Student: Which surface does this nanobody cover on its target, a TrmB family transcriptional regulator from a Thermoplasmata archaeon?

Target sequence: MKRKCCCFTMEEQKSTKTLNRIFLDIFESRVKAKIYLYLLRREHDTSENIITYTGFYPSTVRKALFEMFEQNIVYRKKVKKNSKGNNPYTYYPVSPIKILRKYTKNIESKFNSVINKDGRYIKIKIEMGKGDKA

Starting nanobody: QVQLVESGGGLVQAGGSLRLSCAASGSTFSDYFMGWYRQAPGKQRDFLAVIFTDGGTYYADSVKGRFTISRDNAKNTAYLQMNSLKVEDTAVYYCAALDIDGTEPSYWGQGTQVTVSS

Predicted structure:
Amino acid sequence: MKRKCCCFTMEEQKSTKTLNRIFLDIFESRVKAKIYLYLLRREHDTSENIITYTGFYPSTVRKALFEMFEQNIVYRKKVKKNSKGNNPYTYYPVSPIKILRKYTKNIESKFNSVINKDGRYIKIKIEMGKGDKA
Amino acid sequence: QVQLVESGGGLVQAGGSLRLSCAASGSTFSDYFMGWYRQAPGKQRDFLAVIFTDGGTYYADSVKGRFTISRDNAKNTAYLQMNSLKVEDTAVYYCAALDIDGTEPSYWGQGTQVTVSS
């Protein structure tokens, strides 16, 4: 019987909840947020496995993946198989920093379209921290 | 196997409207997502719109609000209503059928030319 430290379990639960909320806000879709987080943990997977392990209906997952691909939330590569017909795609999450940059650029644009009347505007810059962070 | 034939293309003035049709034959039409794409000379083929098997739709930002995709499963036909056309909408328009694994068109039509004049 394995025991887990409750500190680790609590940190994992808090982190997962926070990430779910962040991506729910960004994607405005519970389905897309859950698929994206699944792919972040699994690194990549096929639509069949995404359906199996998220528990959503197949059509719901396939619609979400189509939209997520067109929105550049995921990218995909064909999987080699010994089957006839089309090889299935495996889906990869676009990096979270790229997602965040796109999201903030959309907010910046919307905000500036309302307040930018006298040549003043807001510019949002996202930088990757490295090493000595506070 | 699905065969797709587009129709309804032609010359139209800017601000005008066109309705494209995509007649499907072969396999069960209702099992496919149906999509519209376009390709301007020297450019890549661009996604425009998709209608899912449950009737839901998704549009590229460039055409949202101007174009409407629909389907009639009884007639095995998909449609693209294009309103408020612009010169930059000039392209060859392609109908596509995507199998339910949903990720890449499996079948394409031959294309129909749409030309928007100023």
């Amino acid at each position: 019987m394995k025991r887990k430290c409750c500190c680790f379990t609590m940190e994992e639960q808090k982190s997962t909840k926070t990430l779910n909320r962040i991506f729910l806000d960004i994607f405005e879709s519970r389905v897309k947020a859950k698929i994206y987080l699944y792919l972040l943990r699994r690194e990549h997977d096929t639509s069949e496995n995404i359906i199996t392990y998220t528990g959503f209906y197949p059509s719901t997952v396939r619609k979400a993946l189509f939209e997520m691909f067109e929105q550049n939330i995921v990218y995909r590569k064909k999987v080699k198989k010994n089957s006839k017909g089309n090889n299935p795609y495996t889906y990869y999450p676009v990096s979270p920093i790229k997602i965040l940059r796109k999201y903030t650029k959309n907010i910046e644009s919307k905000f500036n379209s309302v307040i930018n009347k006298d040549g003043r505007y807001i510019k949002i810059k996202i930088e990757m921290g490295k090493g000595d962070k506070a | 196997q699905v065969q797709l034939v587009e129709s309804g293309g032609g010359l139209v003035q800017a601000g005008g409207s066109l309705r494209l049709s995509c007649a499907a034959s072969g396999s069960t039409f209702s099992d496919y997502f149906m999509g519209w794409y376009r390709q301007a000379p020297g450019k890549q083929r661009d996604f425009l719109a998709v209608i899912f098997t449950d009737g839901g739709t998704y549009y590229a930002d460039s055409v949202k609000g101007r174009f409407t995709i629909s389907r009639d499963n009884a007639k095995n036909t998909a449609y693209l209503q294009m309103n408020s056309l612009k010169v930059e909408d000039t392209a060859v328009y392609y109908c596509a059928a995507l199998d339910i694994d949903g990720t890449e068109p499996s079948y394409w039509g031959q294309g129909t030319q749409v030309t928007v004049s100023s």

Tutor: It covers a helical face bearing Arg62, Lys63, Phe66, Glu67, Glu70 and Gln71, plus strand residues Arg76, Lys78 and Tyr89. All structures and outcomes here are computed, not measured. Numbering runs sequentially along each chain, without an antibody scheme.

Student: What happens with Asp54→Ile and Ile100→Pro in the binder?

Tutor: Asp54, in CDR2, forms a salt bridge with the target's Lys63, and the backbone of Ile100, in CDR3, hydrogen-bonds to Arg62. Computed binding goes down, with no reliable placement for the variant. Isoleucine cannot keep the salt bridge and proline constrains the backbone, so either could be responsible.

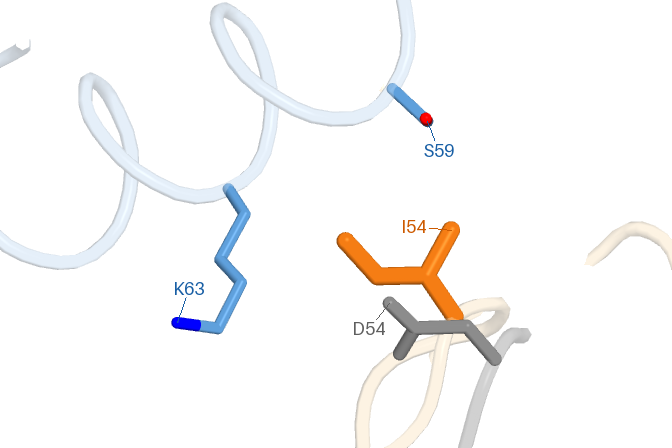
Asp54→Ile near target Ser59 and Lys63, with the old side chain gray, the new one orange and target residues blue. Each close-up shows one of several predicted models, with close polar atoms joined by dashes; some don't hold up in repeat predictions, and the text doesn't count them.

Student: And Phe52→Leu with Ser106→Glu?

Tutor: Phe52, in CDR2, rests against the target's Lys63 and Phe66, while CDR3's Ser106 only grazes Asn86. Predicted affinity decreases, and the binding geometry is uncertain. Leucine may cover that patch less well than a ring, though the added charge could also matter.

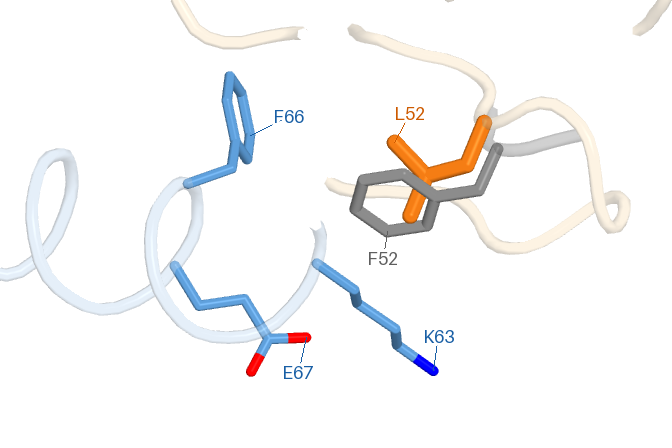
Phe52→Leu beside target Lys63, Phe66 and Glu67.

Student: What about Phe52→Ser with Asp54→Glu?

Tutor: Both original residues touch the target's Lys63, and Phe52 also meets Phe66. This variant is predicted to bind more weakly, in no dependable orientation. Glutamate keeps the charge but reaches farther, while serine gives up a broad nonpolar surface.

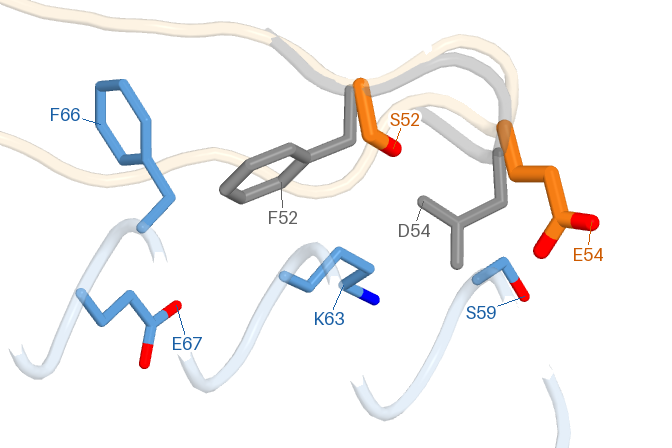
Phe52→Ser and Asp54→Glu laid onto the earlier design's pose, with target Ser59, Lys63, Phe66 and Glu67.

Student: How do Tyr58→Leu and Glu104→Trp fare?

Tutor: CDR2's Tyr58 lies against the target's Glu67, Glu70 and Gln71. CDR3's Glu104 pairs with Lys78 and both touches and hydrogen-bonds to Tyr89. The modelled interaction gets weaker, leaving the new contacts unclear. Losing either the ring or the charge pair could explain it.

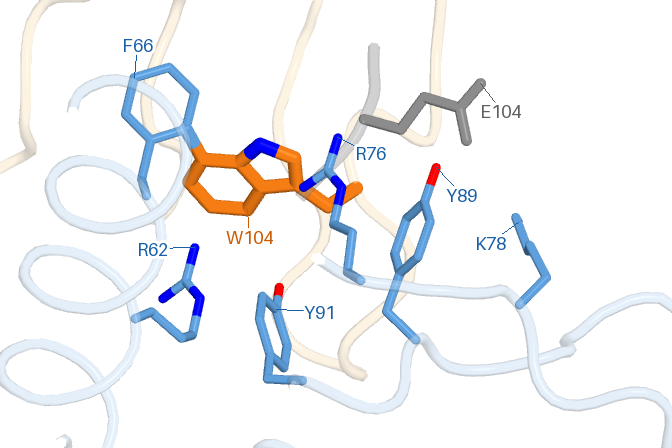
Glu104→Trp among target Arg62, Phe66, Arg76, Lys78, Tyr89 and Tyr91.

Student: And Tyr58→Gln alone?

Tutor: That replaces the ring lying over Glu67, Glu70 and Gln71, and it is predicted to be harmful. No trustworthy pose emerges, but the change is isolated: polarity alone apparently cannot replace tyrosine's broad, rigid surface.

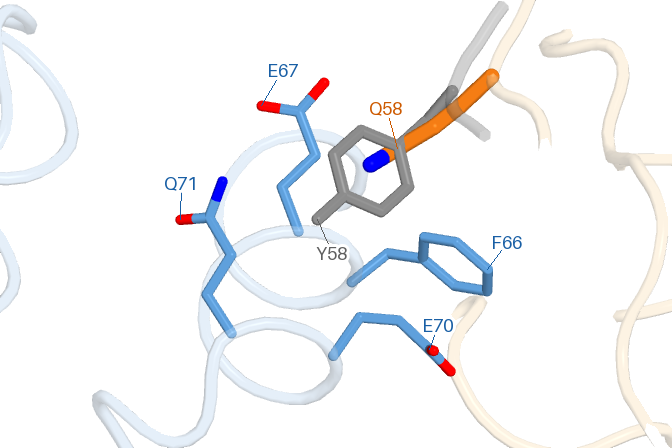
Tyr58→Gln near target Phe66, Glu67, Glu70 and Gln71.

Student: What about Phe33→Gly with Glu104→Trp?

Tutor: Phe33, in CDR1, just brushes the target's Arg62 and Lys63, and Glu104 engages Lys78 and Tyr89. Computed binding goes down, without a well-defined complex. Both variants with Trp104 suggest that the glutamate matters, but neither isolates it.

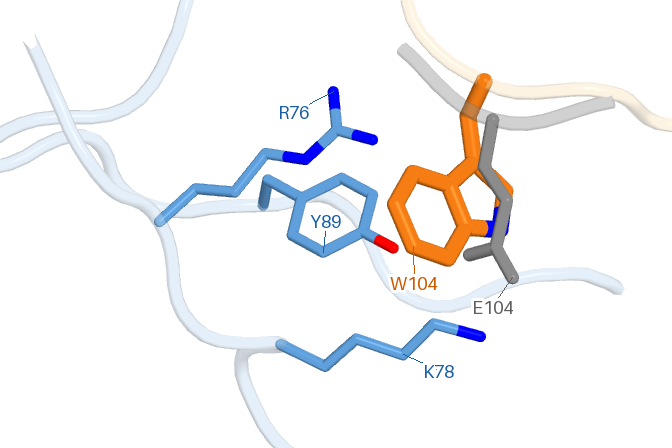
Glu104→Trp laid onto the earlier design's pose, with target Arg76, Lys78 and Tyr89.

Student: What does Thr103→Ala do?

Tutor: Thr103, in CDR3, touches the target's Tyr91 and makes a backbone hydrogen bond to Arg76. Predicted affinity increases greatly, and this variant replaces the starting design as the current lead. Ala103 keeps the backbone bond and now sits against Tyr89, while the binder's Phe52 gains contact with Glu67. A smaller side chain probably lets the loop settle better against the strands.

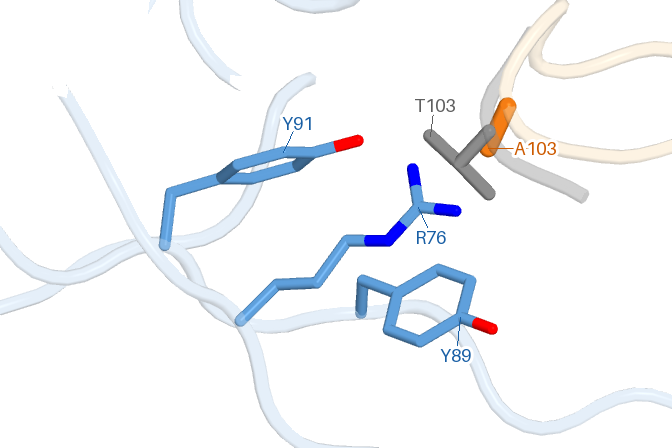
Thr103→Ala beside target Arg76, Tyr89 and Tyr91.

Student: With Ala103 in place, what about Val50→Trp and Tyr58→Phe?

Tutor: Val50, in CDR2, touches the target's Phe66, and Tyr58 covers Glu67, Glu70 and Gln71. The modelled interaction gets much weaker, and the placement is unreliable. Tryptophan may crowd Phe66, while phenylalanine lacks a hydroxyl for those polar neighbours.

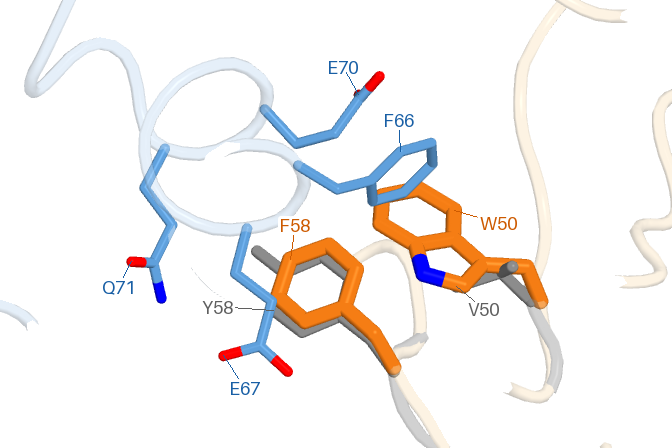
Tyr58→Phe and Val50→Trp laid onto the earlier design's pose, with target Phe66, Glu67, Glu70 and Gln71.

Student: And Thr53→Ser with Leu98→Arg?

Tutor: CDR2's Thr53 hardly reaches the target's Ser59, whereas CDR3's Leu98 leans on Phe66. Computed binding goes down sharply, with no convincing arrangement of the chains. I suspect the arginine, which puts charge at a nonpolar contact near the target's own arginines, but it isn't tested alone.

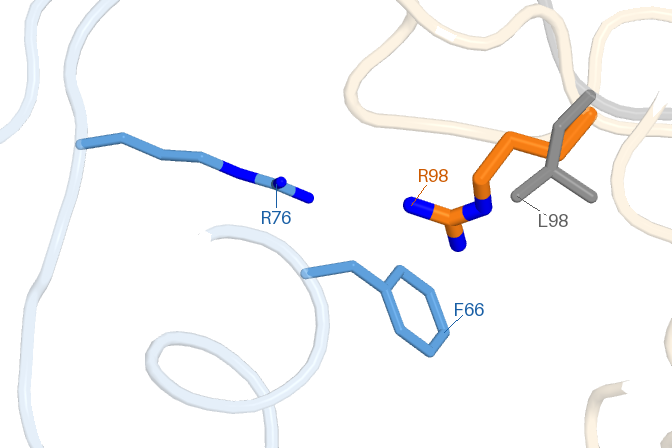
Leu98→Arg near target Phe66 and Arg76.

Student: What about two tryptophans, Phe33→Trp and Asp54→Trp?

Tutor: In the current lead, Phe33 lies against the target's Arg62 and Lys63, and Asp54 pairs with Lys63. The variant is predicted to bind far more weakly, and its contacts are uncertain. It gives up a salt bridge and adds bulk that may not fit.

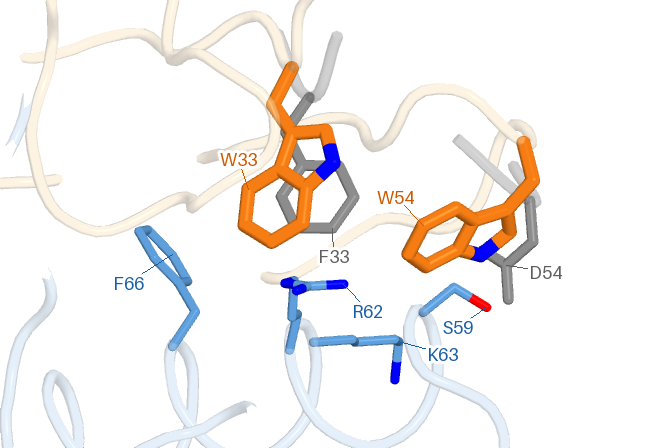
Phe33→Trp and Asp54→Trp with target Ser59, Arg62, Lys63 and Phe66.

Student: How about Val50→Met with Ala103→Ile?

Tutor: Val50 meets the target's Phe66, while Ala103 touches Tyr89 and bonds to Arg76 through its backbone. Predicted affinity decreases steeply, and no pose can be trusted. Isoleucine is beta-branched like threonine, so crowding at 103 is plausible, although methionine may contribute.

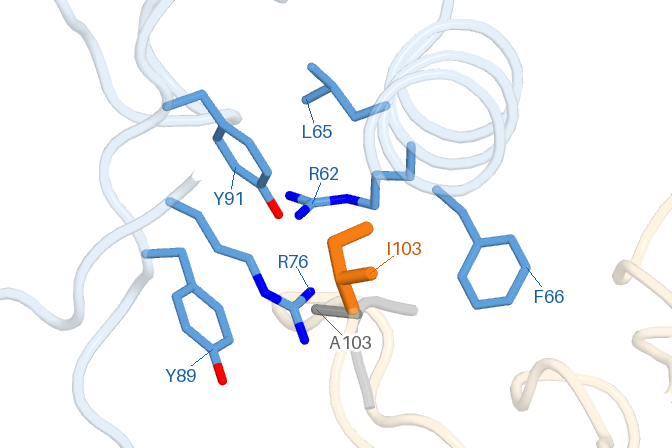
Ala103→Ile among target Arg62, Leu65, Phe66, Arg76, Tyr89 and Tyr91.

Student: And Leu98→Met with Ala103→Thr?

Tutor: Leu98 contacts the target's Phe66, and Ala103 contacts Arg76 and Tyr89. The pair is predicted to be very harmful. Met98 still touches Phe66. Thr103 keeps the backbone bond and adds hydrogen bonds to Arg76 and Tyr91, but loses Tyr89. Given the earlier isolated comparison with alanine, threonine is the likelier cause, so extra hydrogen bonds need not mean a better fit.

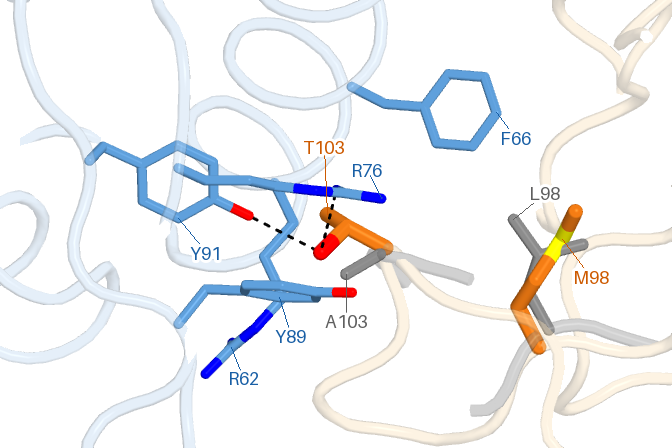
Ala103→Thr and Leu98→Met with target Arg62, Phe66, Arg76, Tyr89 and Tyr91.

Student: What happens with Phe33→Ser and Gly102→Leu?

Tutor: Phe33 rests on the target's Arg62 and Lys63, while Gly102, in CDR3, only skims Phe66. The modelled interaction gets stronger, making this the current lead. Ser33 has no steady contact, but Leu102 reaches Arg62, Lys63 and Phe66, perhaps taking over the ring's role against the nonpolar stems of arginine and lysine. The binder's Phe52 loses contact with Glu67, and its Tyr58 with Glu70.

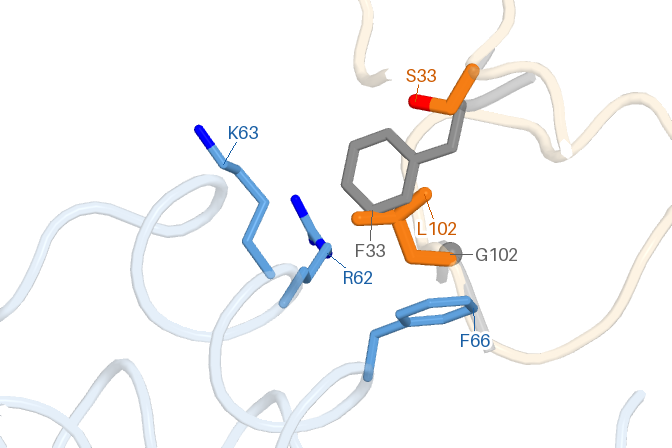
Gly102→Leu and Phe33→Ser beside target Arg62, Lys63 and Phe66.

Student: Building on that, what about Leu98→Phe and Ile100→Lys?

Tutor: Leu98 touches the target's Phe66, and Ile100 now makes only glancing contact with Arg62. Computed binding goes up, and both changes join the current lead. Phe98 meets Phe66, Lys100 stays marginal, and Leu102 loses its Phe66 contact. Ring-to-ring packing may help, but the contacts don't settle which change deserves credit.

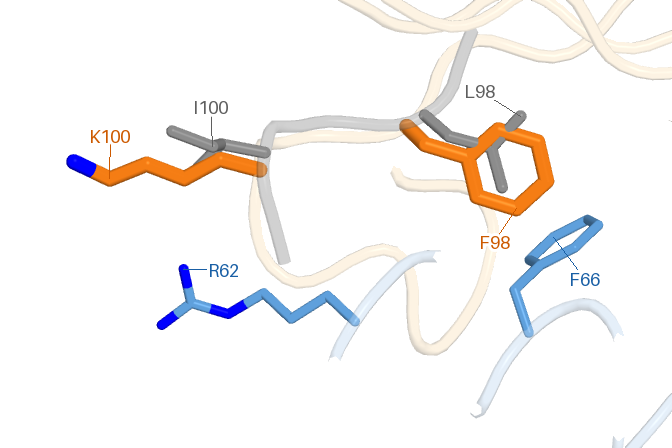
Leu98→Phe and Ile100→Lys near target Arg62 and Phe66.

Student: And Leu102→Gly by itself?

Tutor: Leu102 lies across the target's Arg62 and Lys63. Without it, the nanobody is predicted to bind much more weakly and has no clear pose. Leucine therefore matters in this background, probably by covering those side chains or steadying the loop. Earlier leads with Gly102 still had Phe33 beside that patch.

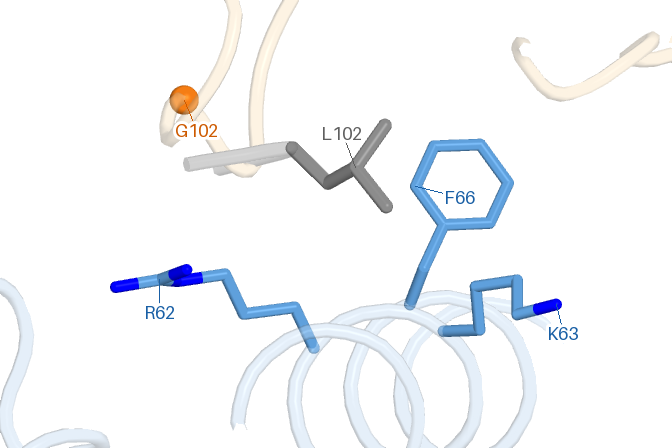
Leu102→Gly laid onto the earlier design's pose, with target Arg62, Lys63 and Phe66.

Student: Which design is best overall?

Tutor: The one carrying Phe33→Ser, Leu98→Phe, Ile100→Lys, Gly102→Leu and Thr103→Ala. Its predicted affinity is far above the start's, and its interface is modelled with confidence.

Final nanobody: QVQLVESGGGLVQAGGSLRLSCAASGSTFSDYSMGWYRQAPGKQRDFLAVIFTDGGTYYADSVKGRFTISRDNAKNTAYLQMNSLKVEDTAVYYCAAFDKDLAEPSYWGQGTQVTVSS

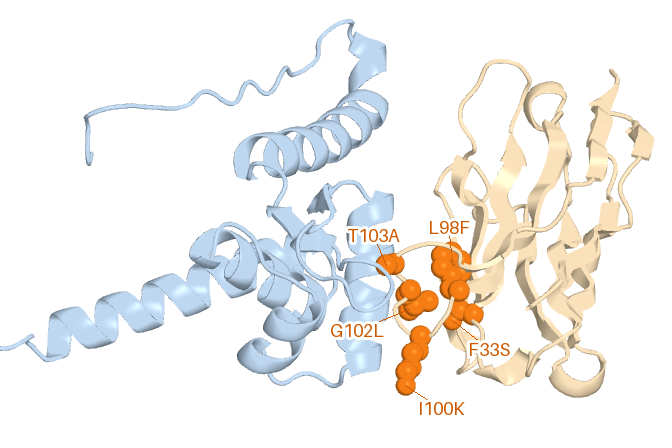
The final complex, with the target pale blue, the binder pale orange and side chains that differ from the start as orange spheres.

Student: So what does this target want from a binder?

Tutor: The predictions favor nonpolar side chains around the target's Phe66, supplied by framework Phe47 along with Val50, Phe52 and Phe98. They favor leucine at binder position 102 over Arg62 and Lys63, and tyrosine at 58, which touches Glu67 and hydrogen-bonds to Gln71. Position 103 does best with a small alanine against Tyr89, its backbone bonded to Arg76. Acidic binder residues complete the modelled interface: Asp54 pairs with Lys63, Asp101 with Arg62, and Glu104 with Lys78.

The clearest things to avoid are threonine at 103, glutamine at 58, and glycine at 102 in the final design. Paired changes also caution, less firmly, against extra bulk at 50 or 103, shrinking Phe52, arginine at 98, and replacing Asp54 or Glu104.